# Designing a minibinder for an SRPBCC domain-containing protein

The target is an SRPBCC domain-containing protein from Acidobacteriota.

Target sequence: MSSARRVTHEYTQTNDAPPEIVFPLLCPVREADWVPGWQYKMIYSKSGVAEAGCVFTTPNGDGTETTWLVTQYDPATFRIAFSWVKPGQVAAQIAISLDKNPKGNTTALIRYTYTGLSATGNQEVERYDRKWFEHKMKGWEAAINHYLRTGKAISTAVDGLIISVSDTNPGGRKPAIPQTLLRRRTLHNQRNGQILT

Starting binder: SFSKKLDINFIGEEVDLTLEVGNEEDFNQQVDALRGLVPESMLDILPPVNGIWTVIITAAREDEELLDRIVELIIEKTEEQYAEWKKRQ

Backbone model:
């Protein structure tokens, strides 16, 4: 039996509004307003929004779902935590804390811990290095700040255009996905888990 | 109706971008824009089939900057054309 792989990453970002404005956006219901291509299904919530113990799911693009549990929800201290499971692949723990910075906006400390649940899950977790995580978190930061500035999500779809990418003979190399598509990608193109909560 | 389809297929050391457009005028405008970016030798314009106009752009896999510029040009022209189509609805 192989040992589970585990990696922990932290990221600190600036959100361009006070924590009282930012914290409610860290909810699966509200993430539809600012996370490009966000799709979710609320399984259980007494309040109808994020709360401690609520459960929701997100689609993975391969027909499977990731199941999320909100493990901490404290609007008085601006702390939220999640756990999610992609069955047989990866489990994640997410902790986010917001603090007011000297300019009256938000400093957000974000921590993710990923654990492989299988041999293939371990391979996936091994690809979650610091560079990958920082790129993902910078996308998160840009998306929320665009929303805070404009009241609208960054566009993630190109109306009137269906785009597909494939690699018939990779020769051990990854496709060089155009940066324009990464900035405009729908949720269908974000295959390995929802990272924006 | 308005439709475009872009398939990006990496094949060994090359990448084929196959663009299908459901309208001749939109297709011609897109091809004219592409001619401003890439040499004619990279473009293969196919005979239209069943109301679909097709061009294949072939680029080197390693030329990531050019690939990004081609895709950006296709998207920008599409947004412009889609906005005009929407006004006529």
């Amino acid at each position: 039996m192989s040992s589970a792989r585990r990696v922990t990453h932290e990221y600190t970002q600036t959100n361009d509004a006070p924590p009282e404005i930012v914290f409610p956006l860290l909810c699966p219901v509200r993430e539809a307003d600012w996370v490009p291509g966000w799709q979710y299904k609320m399984i259980y919530s007494k309040s109808g929004v994020a709360e401690a113990g609520c459960v929701f799911t997100t689609p993975n693009g391969d027909g499977t779902e990731t199941t999320w549990l909100v493990t901490q929800y404290d609007p008085a201290t601006f702390r939220i935590a999640f756990s999610w499971v992609k069955p047989g692949q990866v489990a994640a723990q997410i902790a986010i804390s917001l603090d007011k910075n000297p300019k009256g906006n938000t400093t957000a400390l974000i921590r993710y811990t990923y654990t492989g649940l299988s041999a293939t899950g371990n391979q996936e977790v091994e690809r979650y290095d610091r560079k990958w995580f920082e790129h993902k978190m910078k996308g998160w930061e840009a998306a929320i700040n665009h929303y805070l500035r404009t009241g609208k999500a960054i566009s993630t779809a190109v109306d009137g255009l269906i785009i597909s990418v494939s690699d018939t003979n990779p020769g051990g190399r990854k496709p060089a996905i155009p940066q324009t598509l990464l900035r405009r990608r729908t949720l269908h193109n974000q295959r390995n888990g929802q990272i924006l909560t | 109706s308005f439709s475009k389809k872009l398939d990006i297929n990496f094949i060994g050391e090359e990448v084929d971008l196959t663009l299908e457009v459901g309208n001749e005028e939109d297709f011609n405008q897109q091809v004219d824009a592409l001619r401003g970016l890439v040499p004619e030798s990279m473009l293969d314009i196919l005979p239209p089939v069943n109301g679909i106009w097709t061009v294949i752009i072939t680029a080197a896999r390693e030329d990531e900057e050019l690939l990004d510029r081609i895709v950006e040009l296709i998207i920008e022209k599409t947004e412009e054309q889609y906005a005009e189509w929407k006004k006529r609805q």

Nothing here has been measured: all structures and binding outcomes are computed predictions.

## K to T at position 4, N to D at position 9, V to E at position 49

Should I expect these swaps to change binding?

Yes, the prediction is for the worse. In the starting design, our baseline, binder K4 pairs backbone to backbone with target G160 and I162, N9 hydrogen-bonds to target S166 and T168, and V49 has no steady partner. The mutant cannot be placed reliably on the target, so the cause is unclear.

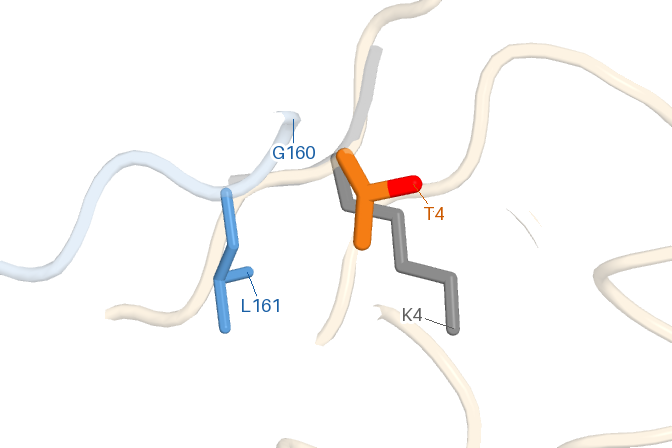
K to T at position 4, overlaid on the baseline pose near target G160 and L161, with the old side chain gray, the new one orange and target residues blue. These views use one predicted model apiece and draw its polar contacts as dashes; a bond that most other predictions lack is treated as absent in the text.

## F to A at position 10

Is this swap an upgrade over the baseline?

No, it is a predicted sideways move. Alanine gives up the ring's packing against target V165, P175 and A176 but keeps the backbone hydrogen bonds to target S166 and T168. Strand pairing seems to matter more here than the ring. The baseline stays.

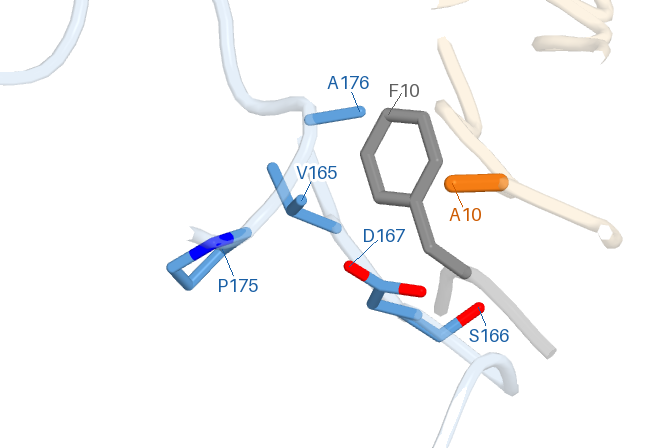
F to A at position 10, beside target V165, D167, P175 and A176.

## K to N at position 4, K to W at position 5, F to Y at position 10, T to V at position 78

If I introduce these swaps, does predicted binding go down?

No, it goes up, and this becomes the baseline. On the binder's first strand, N4 adds a hydrogen bond to the backbone of target G160, W5 covers target I162, which lysine only grazed, and Y10 trades target P175 for P178. On the binder's second helix, V78 settles against target L161. Better nonpolar packing may contribute, but no single swap can take the credit.

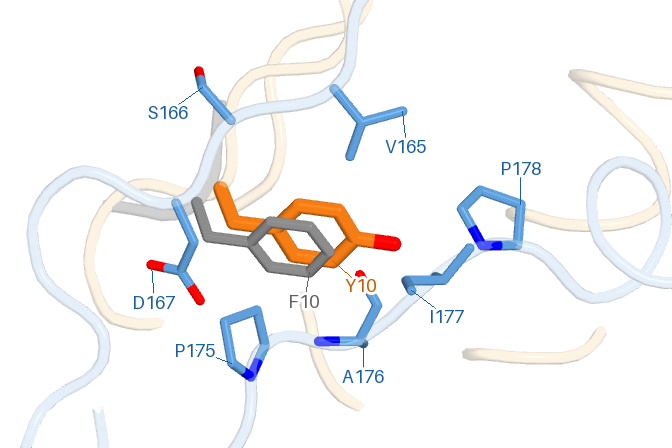
F to Y at position 10, near target V165, P175, A176 and P178.

## L to R at position 6, V to A at position 71, E to M at position 72, E to Y at position 76

What is the expected binding outcome of this mutant?

A large reduction, with no dependable pose. In the baseline, binder L6 pairs with the target strand, V71 packs against target P178, T180 and L181, E72 forms a salt bridge with target R183, and E76 has no partner. Putting a charge near the nonpolar patch while shrinking V71 could be costly.

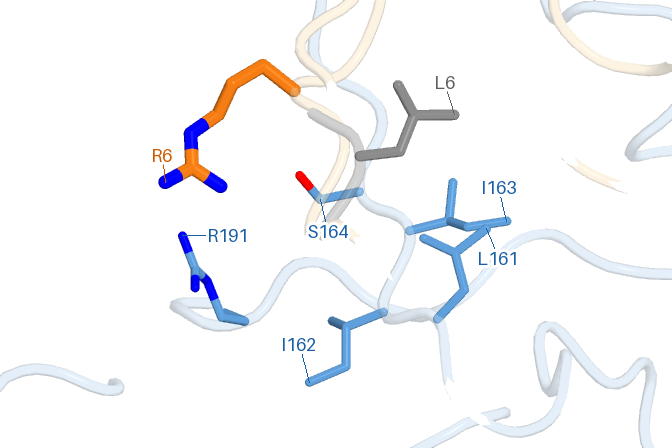
L to R at position 6, overlaid on the baseline pose beside target L161 to S164.

## E to M at position 76

Does this swap tend to improve or spoil binding?

It is predicted to do neither. Neither side chain at this helix position makes steady contact with the target, which probably explains the indifference. The baseline stays.

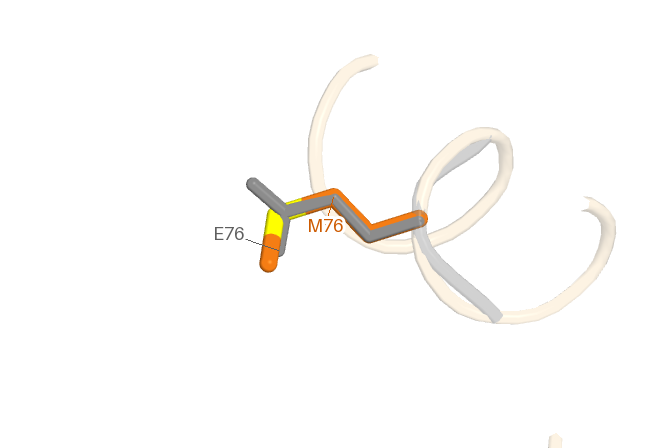
E to M at position 76, with the old binder overlaid on the new pose and no target residue close enough to draw.

## G to I at position 12

Would this mutant be a stronger or a weaker candidate?

Much weaker, the prediction suggests. Binder G12 lies in the loop after the first strand, where its backbone hydrogen-bonds to target R173. With isoleucine, no reliable pose emerges. The loop may need glycine's flexibility, or lack room for a branched side chain.

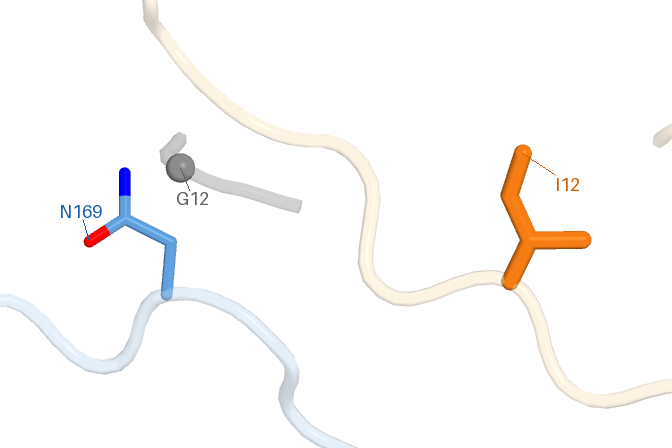
G to I at position 12, overlaid on the baseline pose near target N169.

## L to T at position 6, I to Q at position 8, D to H at position 68, V to H at position 78

Should I expect these swaps to leave binding intact?

No, expect a change far for the worse, and an uncertain pose. Binder L6, I8 and V78 offer nonpolar side chains along the target strand, and all become polar. Binder D68 hydrogen-bonds to the backbone of target Q179 and T180 at the start of a helix, a site that generally suits aspartate better than histidine. Any of these swaps could be responsible.

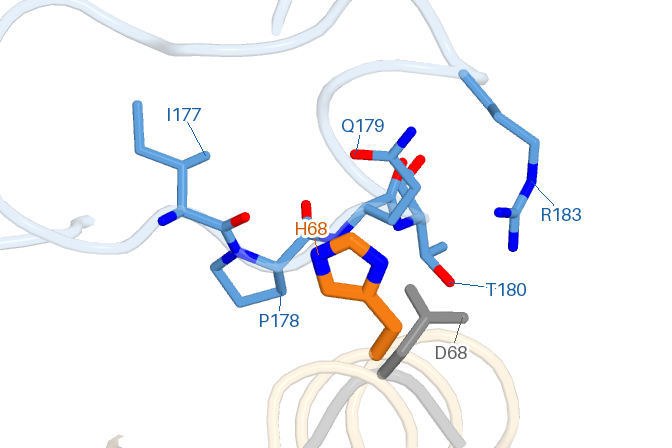
D to H at position 68, overlaid on the baseline pose near target Q179, T180 and R183.

## N to G at position 4, E to S at position 13, V to F at position 71, I to M at position 75

Is this mutant an upgrade?

No, it is a steep predicted downgrade, without a trustworthy pose. Glycine may loosen the binder's strand, and serine cannot replace E13's salt bridge with target R173. Phenylalanine may crowd target P178 and L181, while methionine could fit less well than I75 against target V158 and I163.

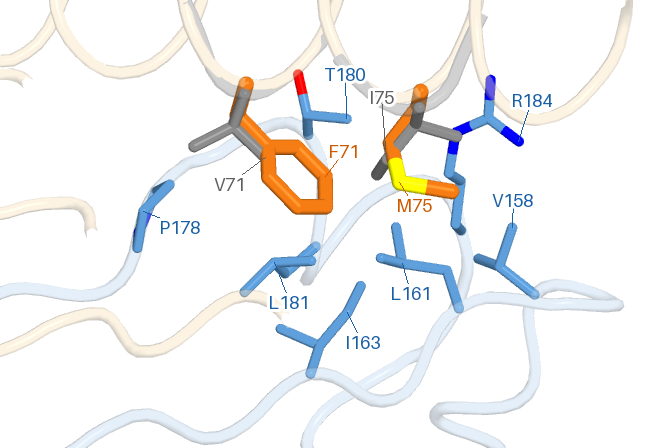
I to M at position 75 and V to F at position 71, overlaid on the baseline pose near target V158, I163, P178 and L181.

## N to W at position 4, I to S at position 8, I to M at position 75, E to W at position 79

If I make these swaps, does predicted binding go down?

Yes, it drops sharply, leaving the pose unresolved. Serine is probably too small and polar to replace binder I8 against target V165 and P178. The tryptophans displace N4, which bonds to target G160, and E79, which forms a salt bridge with target R184. M75 again appears in company, so its own effect is unknown.

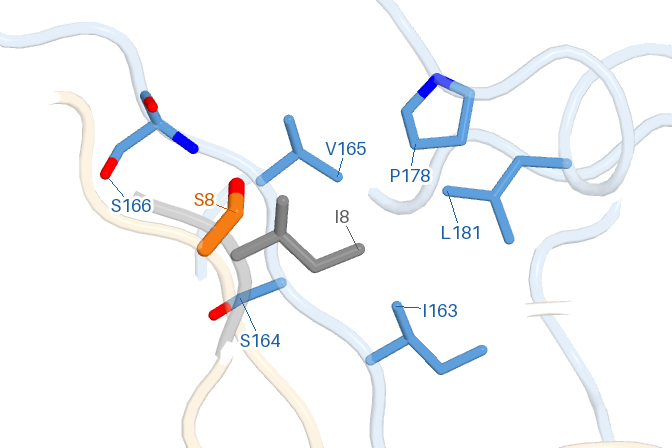
I to S at position 8, overlaid on the baseline pose near target V165, P178 and L181.

## I to L at position 8, R to H at position 61, E to D at position 72

What binding outcome is computed for these swaps?

A reduction, with no convincing pose. Leucine reshapes the side chain facing target V165, and the shorter replacements may not sustain the salt bridges from binder R61 to target D167 and binder E72 to target R183. Shape and reach may matter even among similar residues.

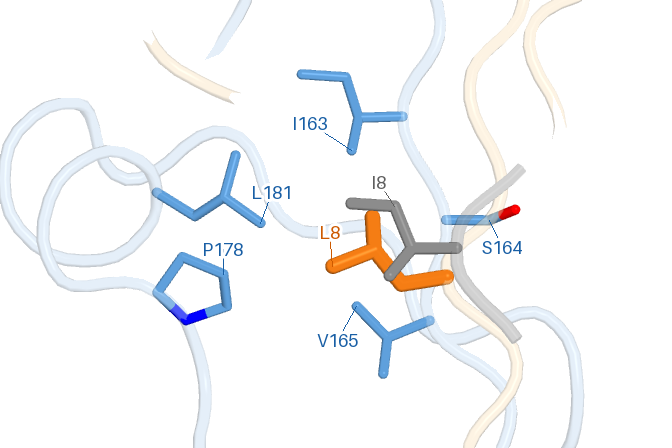
I to L at position 8, near target I163, V165 and P178.

## N to I at position 4, W to N at position 5, A to H at position 59, V to T at position 78

Do these swaps tend to improve or spoil binding?

They are predicted to spoil it badly, and the pose is uncertain. Isoleucine cannot make N4's side-chain hydrogen bond to target G160, while binder positions 5 and 78 turn polar opposite target I162 and L161. Binder A59 has no steady target contact, so contacts say nothing about its share.

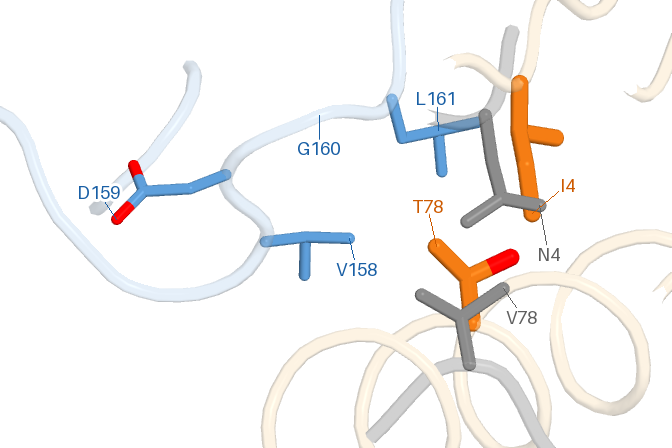
N to I at position 4 and V to T at position 78, near target V158 to L161.

## N to D at position 50

Would this mutant be a stronger or a weaker candidate?

Stronger, by prediction, so it becomes the baseline. Binder N50 sits in a loop with no steady partner. D50 forms a salt bridge with target K86, hydrogen-bonds to target Y128 and, through its backbone, to target E124. This extra foothold apparently outweighs E124's nearby negative charge.

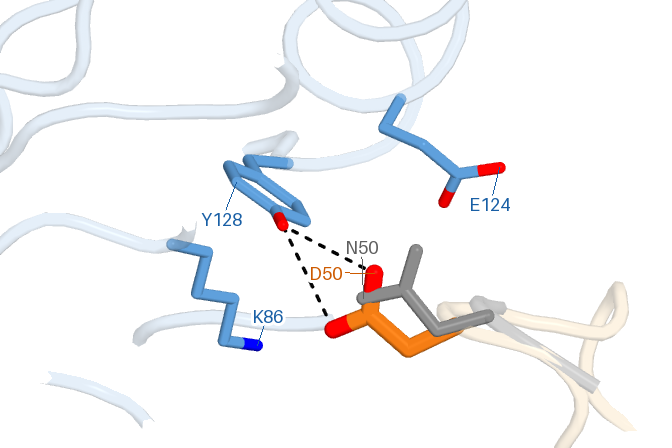
N to D at position 50, with the old binder overlaid on the new pose near target K86, E124 and Y128.

## Y to W at position 10, V to E at position 71, E to Y at position 79

Should I expect this mutant to change binding?

Yes, greatly for the worse in the prediction, which finds no reliable pose. Binder E71 would put a charge against nonpolar target P178 and L181, and Y79 cannot keep the salt bridge to target R184. Tryptophan may also be too bulky beside target V165 and A176.

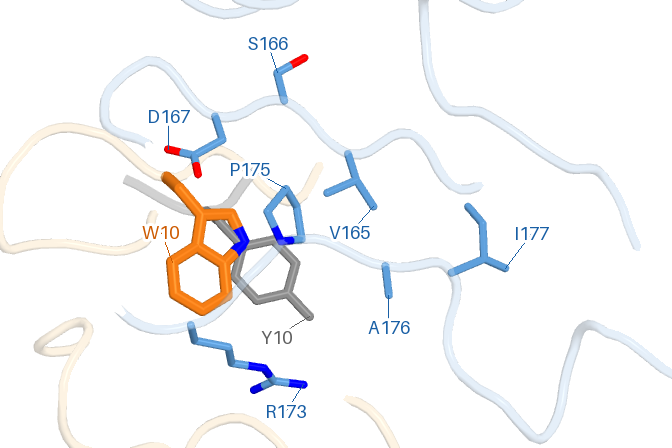
Y to W at position 10, near target V165, D167 and A176.

## N to T at position 4, W to I at position 5, R to K at position 61

Are these swaps an upgrade?

No, they are a major predicted downgrade, with the pose in doubt. They alter the residues contacting target G160, I162 and D167. Lysine keeps R61's charge but lacks its broad hydrogen-bonding group. The old contacts do not fully explain so large a fall.

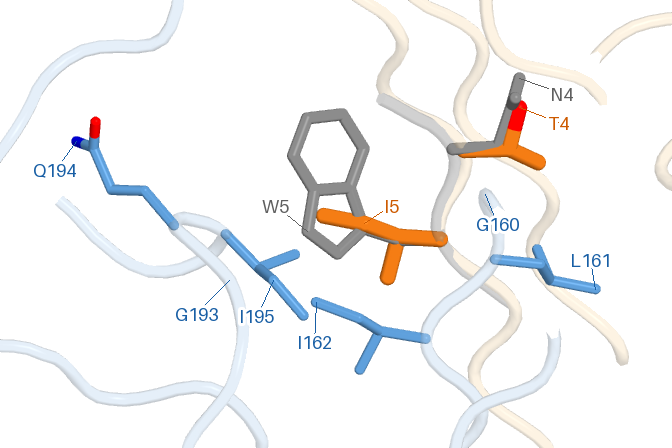
N to T at position 4 and W to I at position 5, overlaid on the baseline pose near target G160, L161 and I162.

## W to K at position 5, Y to F at position 10, A to T at position 59

If I introduce these swaps, does predicted binding go down?

Yes, it drops. Binder K5 only brushes target I162, F10 loses tyrosine's contact with target P178, and T59 finds no partner. Binder D50 also loses its hydrogen bonds to target E124 and Y128. Thinner cover over I162 is one plausible cause.

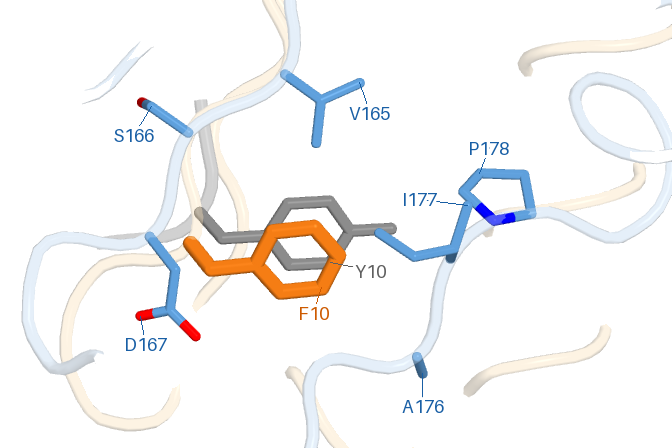
Y to F at position 10, near target V165, A176 and P178.

## W to M at position 5, D to Q at position 7, I to T at position 11

What is the expected binding outcome here?

An improvement, and the mutant becomes the baseline. Binder M5 keeps the packing on target I162 and also reaches target P36. Q7 loses aspartate's hydrogen bond to target S164, and T11, like isoleucine, only grazes target T168. Methionine's flexible nonpolar chain may help, though its effect is not isolated.

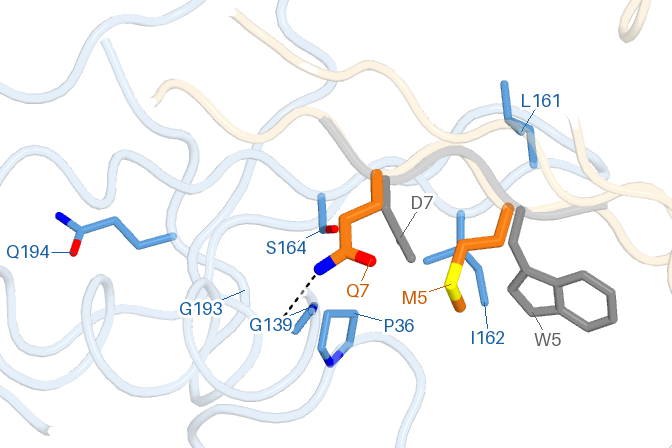
W to M at position 5 and D to Q at position 7, near target P36, G139, I162 and S164.

## Y to A at position 10

Does this swap tend to improve or spoil binding?

It is predicted to improve it, and is kept. Alanine sheds packing against target V165, A176 and P178 but preserves the strand pairing. Nearby, binder G12 gains backbone pairing with target N169, E13 a salt bridge with target R173, and R61 a hydrogen bond to the backbone of target K174. Removing the ring may let the loops settle closer. Alanine made no real difference in the starting design, so the benefit seems to depend on context.

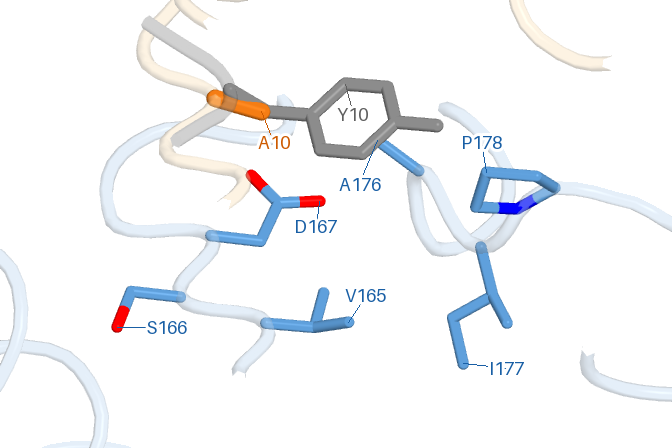
Y to A at position 10, near target V165, D167, A176 and P178.

## The resulting design

That mutant is the best overall, with a confidently modelled interface and far better predicted binding than the start. It carries the new residues N4, M5, Q7, A10, T11, D50 and V78.

Final binder: SFSNMLQINATGEEVDLTLEVGNEEDFNQQVDALRGLVPESMLDILPPVDGIWTVIITAAREDEELLDRIVELIIEKVEEQYAEWKKRQ

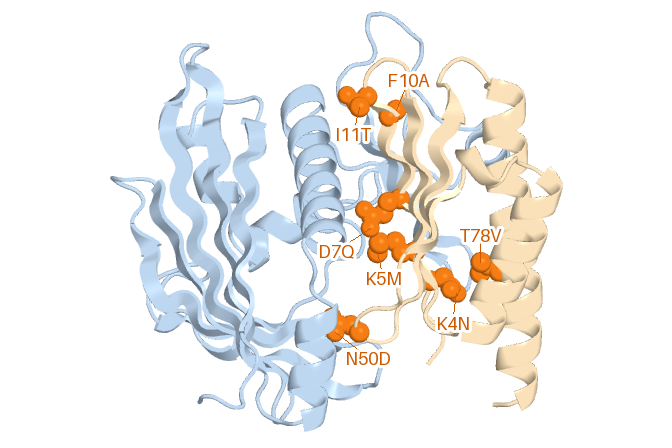
The final complex, with the target pale blue, the binder pale orange and side chains that differ from the start as orange spheres.

## What does this target want from a binder?

The predictions favor a strand, binder positions 4 to 10, whose backbone pairs with target G160 to T168. They favor asparagine at 4, a sizeable nonpolar residue at 5, L6 and I8 against target I163 and V165, and a small residue at 10, followed by glycine at 12.

Alongside, the favored helix presents nonpolar V71, I75 and V78 to target P178, L181, V158 and L161. Charged residues surround this core: binder D68 caps the target helix at Q179, while binder E13, R61, E72 and E79 pair with target R173, D167, R183 and R184. Binder D50 adds a foothold at target Y128, although its salt bridge to target K86 is absent from the final model.

The predictions argue against bulk at binder position 12, polar or resized side chains in the nonpolar core, and shortening or removing the salt-bridge partners. Only the first of these rests on a lone swap; the others are inferred from mutants with several.